Target, the chemotaxis protein CheW from an alphaproteobacterium: MNSEIIAPQSATIGSDSVREHSKFLIFSVNYEEYGVDIMTVREIKGWGDTTRLPNSPAYVRGVMNLRGVIVPIFDLRARFTGILTETTPKHVMIVLMAGERMVSILADTVSDIITANREDMKCAPDTETTIEQRYITGLIAVDQRMVVVLDIEKLLGKPLTPKP

Starting binder, a nanobody: QVQLQESGGGLVQAGGSLRLSCAASGRVSSDLVSGWFRQAPGKEREFVTAISLEDGSTNYADSVKGRFTISRDNAKNTAYLQMNSLKPEDTAVYYCAGRLLSLSDEAQDYQYWGQGTQVTVSS

Predicted complex (target, then binder):
Amino acid sequence: MNSEIIAPQSATIGSDSVREHSKFLIFSVNYEEYGVDIMTVREIKGWGDTTRLPNSPAYVRGVMNLRGVIVPIFDLRARFTGILTETTPKHVMIVLMAGERMVSILADTVSDIITANREDMKCAPDTETTIEQRYITGLIAVDQRMVVVLDIEKLLGKPLTPKP
Amino acid sequence: QVQLQESGGGLVQAGGSLRLSCAASGRVSSDLVSGWFRQAPGKEREFVTAISLEDGSTNYADSVKGRFTISRDNAKNTAYLQMNSLKPEDTAVYYCAGRLLSLSDEAQDYQYWGQGTQVTVSS
Repeated sequence: MNSEIIAPQSATIGSDSVREHSKFLIFSVNYEEYGVDIMTVREIKGWGDTTRLPNSPAYVRGVMNLRGVIVPIFDLRARFTGILTETTPKHVMIVLMAGERMVSILADTVSDIITANREDMKCAPDTETTIEQRYITGLIAVDQRMVVVLDIEKLLGKPLTPKP
Repeated sequence: QVQLQESGGGLVQAGGSLRLSCAASGRVSSDLVSGWFRQAPGKEREFVTAISLEDGSTNYADSVKGRFTISRDNAKNTAYLQMNSLKPEDTAVYYCAGRLLSLSDEAQDYQYWGQGTQVTVSS
């Protein structure tokens, strides 16, 4: 009997419907948890020196030089609330692709990477008070709570500073 | 959320060996990268090595290649640093650190840190 072709190998074929499961990076802003699709994340860096940009929206904290590429940094707390983050060395920058542009978002911390079934992703609640609904890709269950998955491209609005 | 605890530090003669452990607890992701940094008195913290708990890939500082080996035991969420052929220059406080996703040799990219364990190599 060829033991290299055991029951687990047939399961490998059937389970390759990988497009139905996605991984999400879970991070926090103002004690609220949010998610982004891991496929868009390029790296996670600790908060460091940045260069301010004149004449930009308040939530644009500046740019960083990522190995020669100039990457804008968006303060999600400021984007959500209008109040700039009081940064500490424990704050993180999540470098990701918003459409075709590389950007960075400033968040309080990162906590986890989780896998969720896309069929279990829920639409945003039908609450008219949440102007953020158009910026929400969906909701995923994490343990006993729902986590909001953000559409970063829509959240940041118009095309960002020149690409690298 | 992830808590890291080092163990295994101590005093050893030059040429000797020591094994450090970094146990991760709390909400430990399979995408955790476990790293080791060290800091000698009056010097900046420097990268030693890192391992991905997901796929076992590793990175080593040039100063320790061939002498140090990092490994993992995913059942225990623990990374081990085997230090052989130790030199007085290896004397430092060794810190276990953790981050998500990919390897990094930059201390600022690590979100989780242990308390440190002293390694002293006598000549």

The site on CheW lay mostly on strands. It combined a hydrophobic patch (I38, I44, V110, I113) with charged residues (K23, K45, D112, D143), and the nanobody met it through CDR1 and CDR3. All structures and binding effects described here were computed, not measured at the bench. Numbering is sequential along each chain and follows no antibody scheme.

The first variant was S29G+E54Q+R99G. Binder S29 (CDR1) had grazed target D112 and I113, E54 (CDR2) had grazed target K23, and R99 (CDR3) had hydrogen-bonded to the target's I44 backbone. In this binder, the swaps sharply reduced predicted binding. No reliable pose emerged. Losing the R99 bond may have mattered, but no swap was isolated.

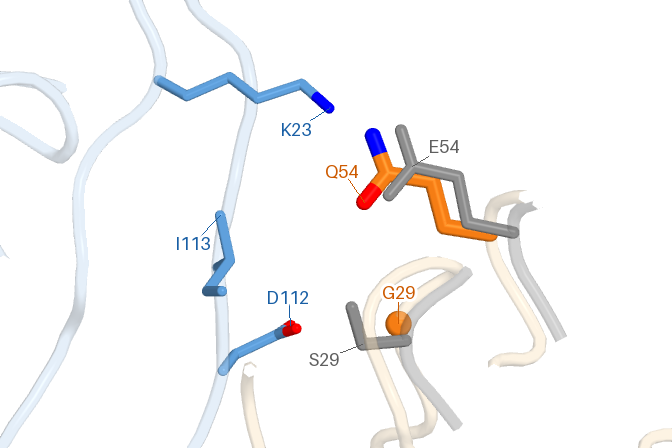
S29G and E54Q near target K23, D112 and I113, with old side chains gray, new ones orange and target residues blue. Dashes in these pictures mark polar contacts in a single prediction; only those that persist from model to model count as bonds in the text.

D31N removed the charge from a CDR1 residue that formed a salt bridge with target K23 and rested against I113. There was reason to expect binding to be neither stronger nor weaker. N31 kept the I113 contact without the bridge, suggesting that the charge was dispensable here. The starting sequence remained the working design.

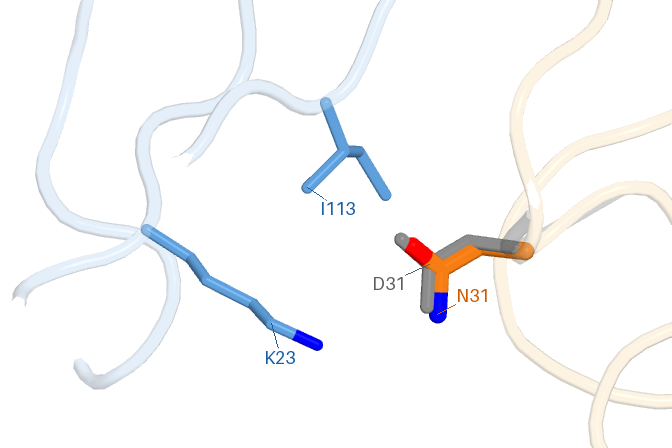
D31N beside target K23 and I113.

S29L enlarged the serine that skimmed target D112 and I113. This swap had a neutral influence on modelled binding and was not kept. L29 made no lasting contact. Elsewhere, gains and losses may have cancelled: binder R99, for instance, exchanged its bond to target I44 for a salt bridge with E43.

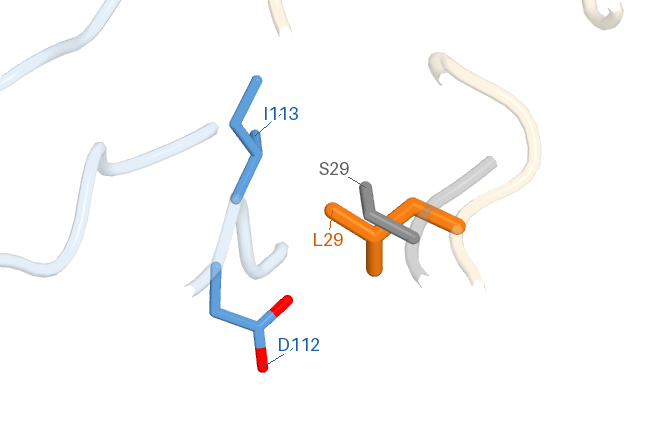
S29L beside target D112 and I113.

L100P+D109N+Q111R altered CDR3. L100 had lain against target V110, D112 and I113, and Q111 against target V92 and V110. D109 had paired with target K45 and hydrogen-bonded to the G46 backbone. Following these swaps, the binder was predicted to bind far less tightly. It could not be placed with confidence, perhaps because proline constrained the loop while a salt bridge was also removed.

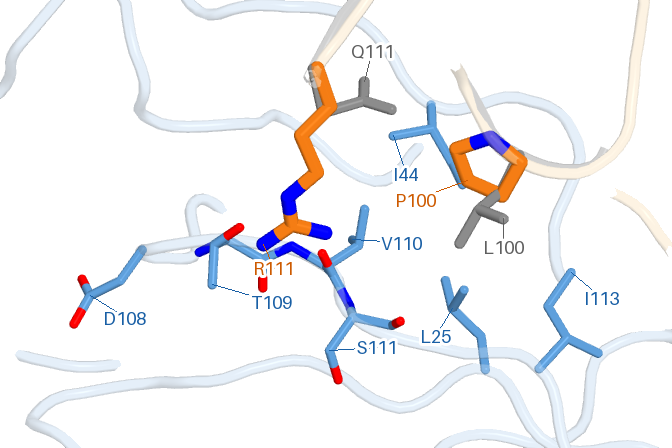
L100P and Q111R, laid onto the earlier pose, near target I44, V110, S111 and I113.

D31T+E54A+D109E changed three acidic residues. D31 had engaged target K23 and I113, E54 had brushed K23, and D109 had held target K45 and G46. The predictions classed this variant as strongly affinity-reducing. With no dependable pose, the contacts could not show which swap was responsible.

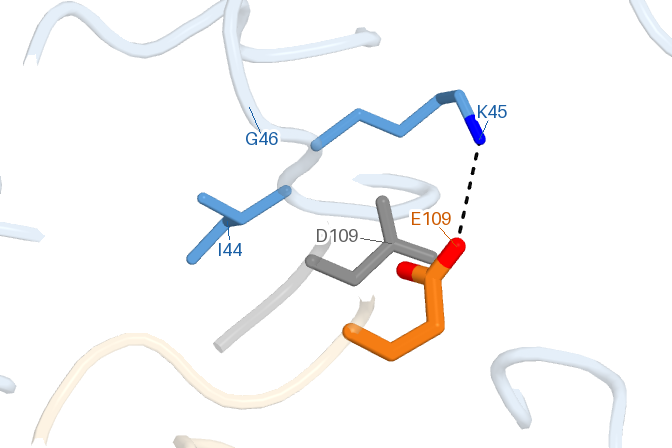
D109E near target I44, K45 and G46.

S29V put a branched side chain where serine had lightly touched target D112 and I113. In this binder, it reduced predicted binding, and the pose became uncertain. The contacts did not explain why valine fared worse than the larger leucine.

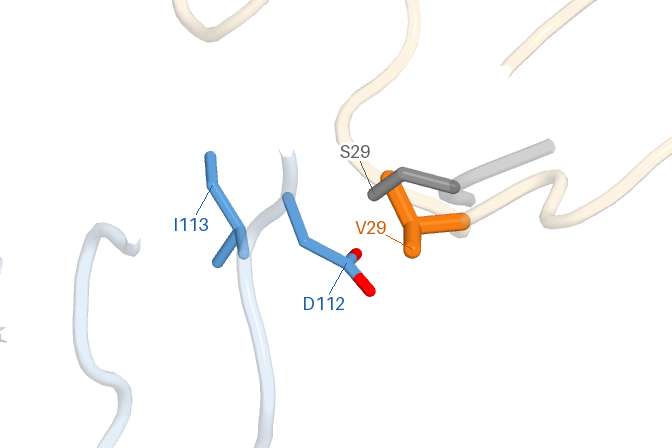
S29V beside target D112 and I113.

In V28I+D31N+Q108G, binder V28 had lacked a steady partner, D31 had met target K23 and I113, and Q108 had shared a backbone hydrogen bond with target G46. There was reason to expect weaker binding. G108 only skimmed target K45 and G46, I28 stayed out of contact, and binder R27 traded its salt bridge with target D112 for one with E33. Since D31N alone had been neutral, the other swaps or the combination probably caused the loss.

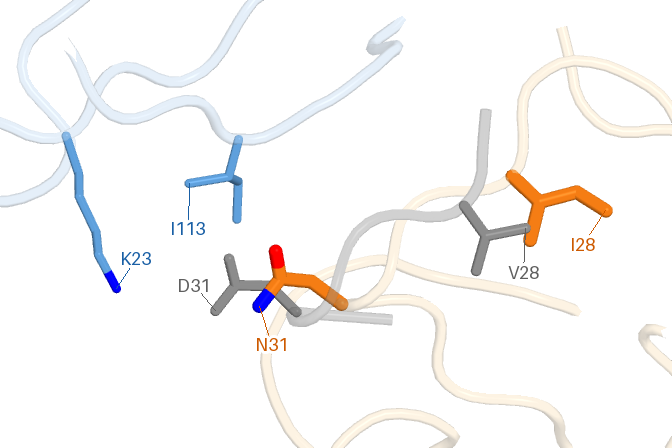
D31N and V28I with target K23 and I113.

D31P+L100F+Y112L again replaced the partner of target K23, together with the leucine on target V110, D112 and I113 and the CDR3 tyrosine hydrogen-bonded to the V110 backbone. These swaps disfavored binding in the model. The pose shifted, leaving P31 out of contact, F100 on target I38 and I113, and L112 on target I44. Binder R27 lost its salt bridges and R99 its hydrogen bond, which the new packing apparently could not offset.

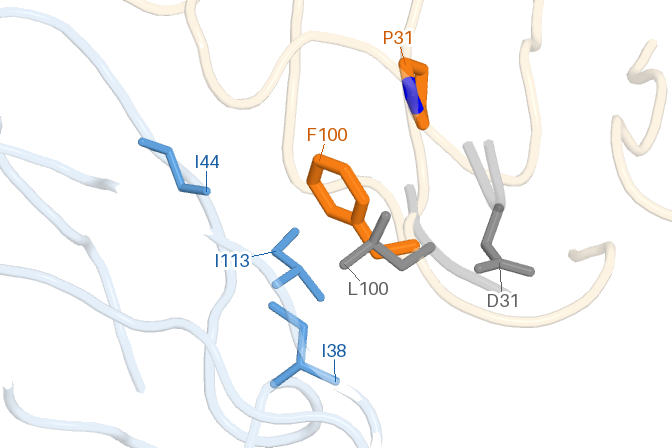
L100F and D31P near target I38, I44 and I113, with the old binder laid onto the new pose.

Y112F removed the hydroxyl from the binder tyrosine bonded to the target's V110 backbone. Following this swap, the binder was expected to bind more tightly. F112 and framework residue Q1 settled against target S111, and binder R27 against target I114, although Q108 lost its bond to target G46. The ring may have fitted better with no hydroxyl to satisfy. This variant became the working design.

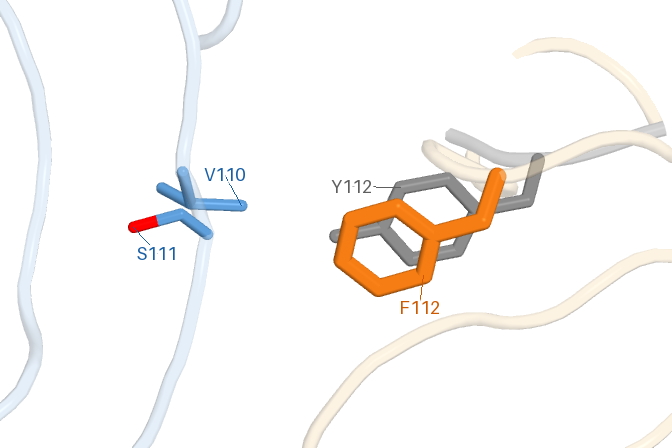
Y112F beside target V110 and S111.

S29T added a methyl group to the serine at the edge of target D112 and I113. Its computed classification was affinity-neutral, and it was not carried forward. T29 merely brushed I113, probably too lightly to matter.

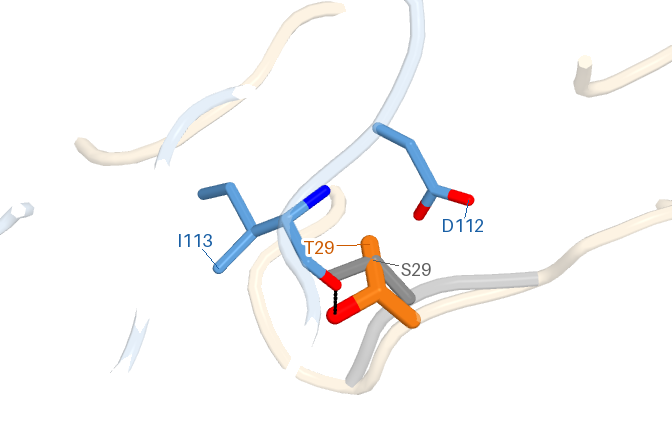
S29T beside target D112 and I113.

L101I reshaped a CDR3 side chain nestled against target I38, I44 and I113. In this binder, it did not alter predicted binding and was set aside. I101 kept I38 and I44 and reached target V41 instead of I113, apparently an even exchange of hydrophobic contacts.

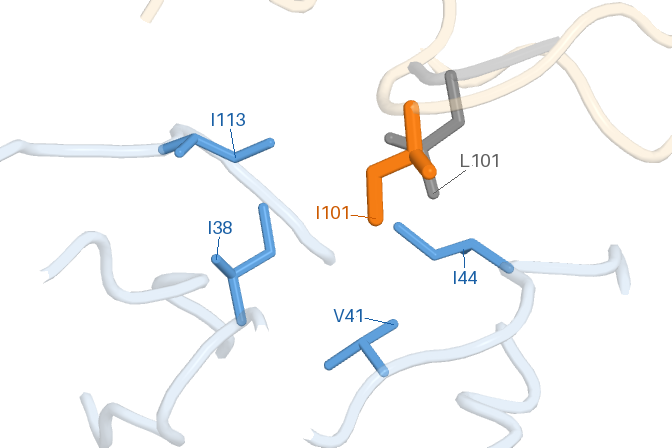
L101I among target I38, V41, I44 and I113.

L100F+L101I+L103N combined that swap with two others in CDR3. In the working design, L100 had touched target D112 and I113, L101 had sat on the hydrophobic patch, and L103 had made no lasting contact. There was reason to expect stronger binding. F100 spread across target I44, V110, S111, D112 and I113, while I101 covered target I38 and V41. In CDR1, S29 closed onto target I113 and S30 hydrogen-bonded to target K23. The broader ring plausibly filled the patch better, but its effect was not separated from the other swaps, and L100F had also appeared in an earlier losing combination. All three swaps joined Y112F in the working design.

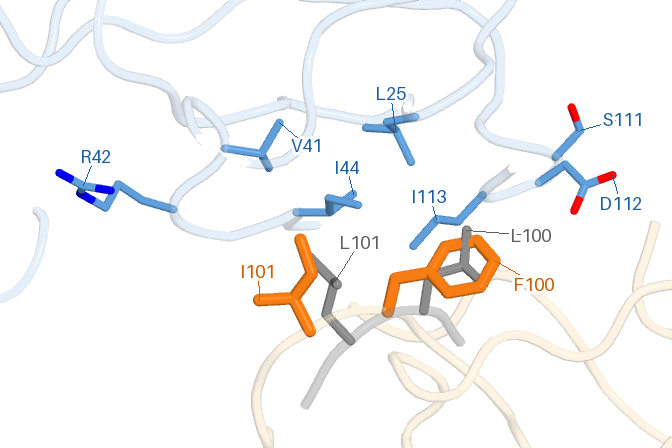
L100F and L101I near target V41, I44, S111, D112 and I113.

D31W placed a bulky ring where aspartate had paired with target K23 and now leaned on both I38 and I113. This swap disfavored predicted binding. W31 touched all of those residues, but the salt bridge disappeared, as did the bond from binder S30 to K23. Because uncharged asparagine had been tolerated earlier, bulk was a likelier cause than lost charge alone.

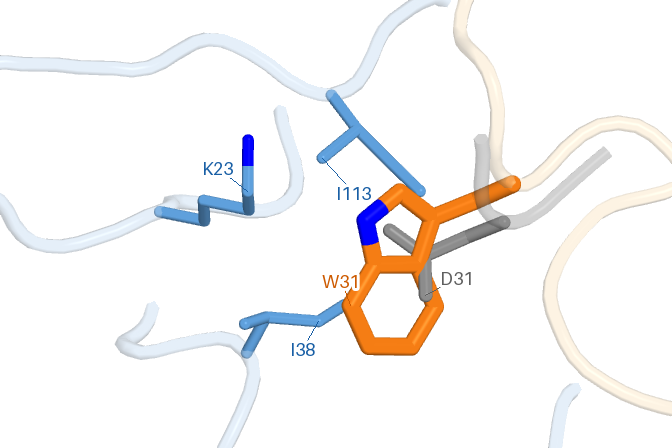
D31W beside target K23, I38 and I113.

D31E lengthened the same aspartate, which faced target K23, I38 and I113, while keeping its charge. Following this swap, the binder was predicted to bind more tightly. E31 had the same partners, so the contacts did not explain the gain, though extra reach may have eased the salt bridge geometry. The working design took on D31E.

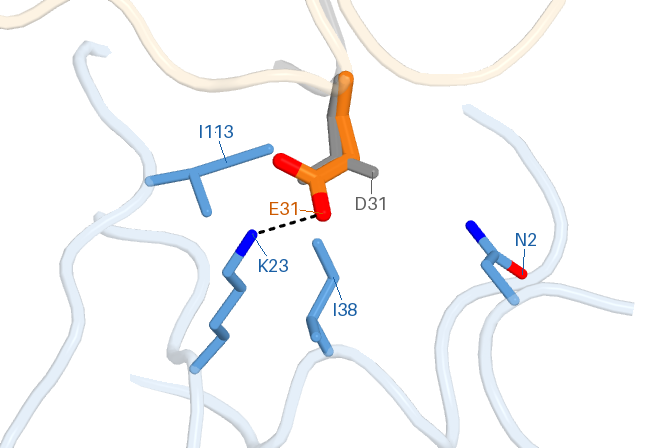
D31E beside target K23, I38 and I113.

S104G removed a CDR3 side chain that had no stable contact with the target. The model classed the variant as strongly affinity-reducing. G104 made no steady contact either, yet binder E31, R99 and F100 lost their holds on target I38, I44 and S111, respectively, while I101 picked up target R42 and E43. Glycine may have loosened the loop that positioned the contacting side chains. Serine was retained.

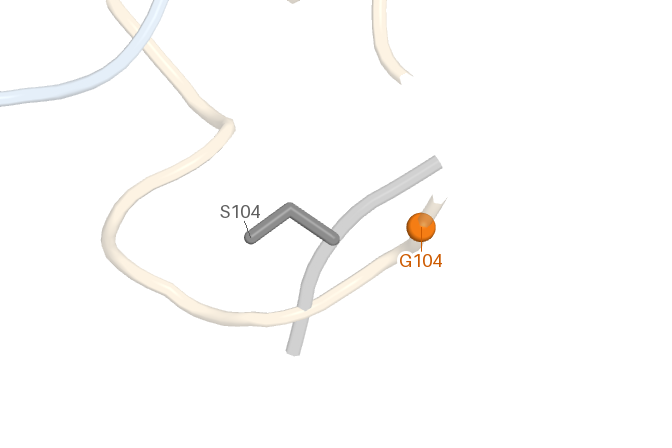
S104G, with no target residue close enough to be drawn.

The best design overall was D31E+L100F+L101I+L103N+Y112F, with a confidently modelled interface and far better predicted binding than the start: QVQLQESGGGLVQAGGSLRLSCAASGRVSSELVSGWFRQAPGKEREFVTAISLEDGSTNYADSVKGRFTISRDNAKNTAYLQMNSLKPEDTAVYYCAGRFISNSDEAQDYQFWGQGTQVTVSS

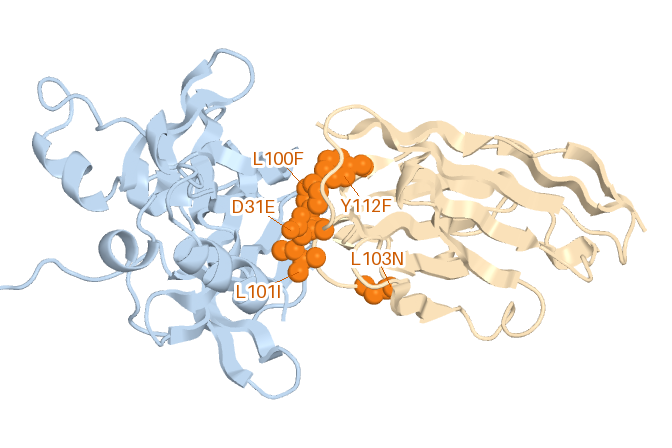
The whole final complex, with the target pale blue, the binder pale orange and side chains that differ from the start as orange spheres.

The predictions favored a hydrophobic CDR3 surface on this target: F100 over target I44, S111, D112 and I113, an aliphatic residue at 101 against target I38, and phenylalanine rather than tyrosine at 112 beside target S111. The support for F100 came only in combination with I101 and N103.

Around that surface, the favored design matched the target's charges, pairing binder R27 with D112 and D143, binder E31 with K23, and binder D109 with K45. Binder R99 and D109 also hydrogen-bonded to the target backbone at I44 and G46. Of these polar positions, only 31 was varied alone, and glutamate suited it best.

The predictions argued against tryptophan at binder position 31, valine at 29 and glycine at 104, even though 104 lay outside the contacts. Combinations that put proline into the binding loops or replaced R99 or D109 also fared poorly.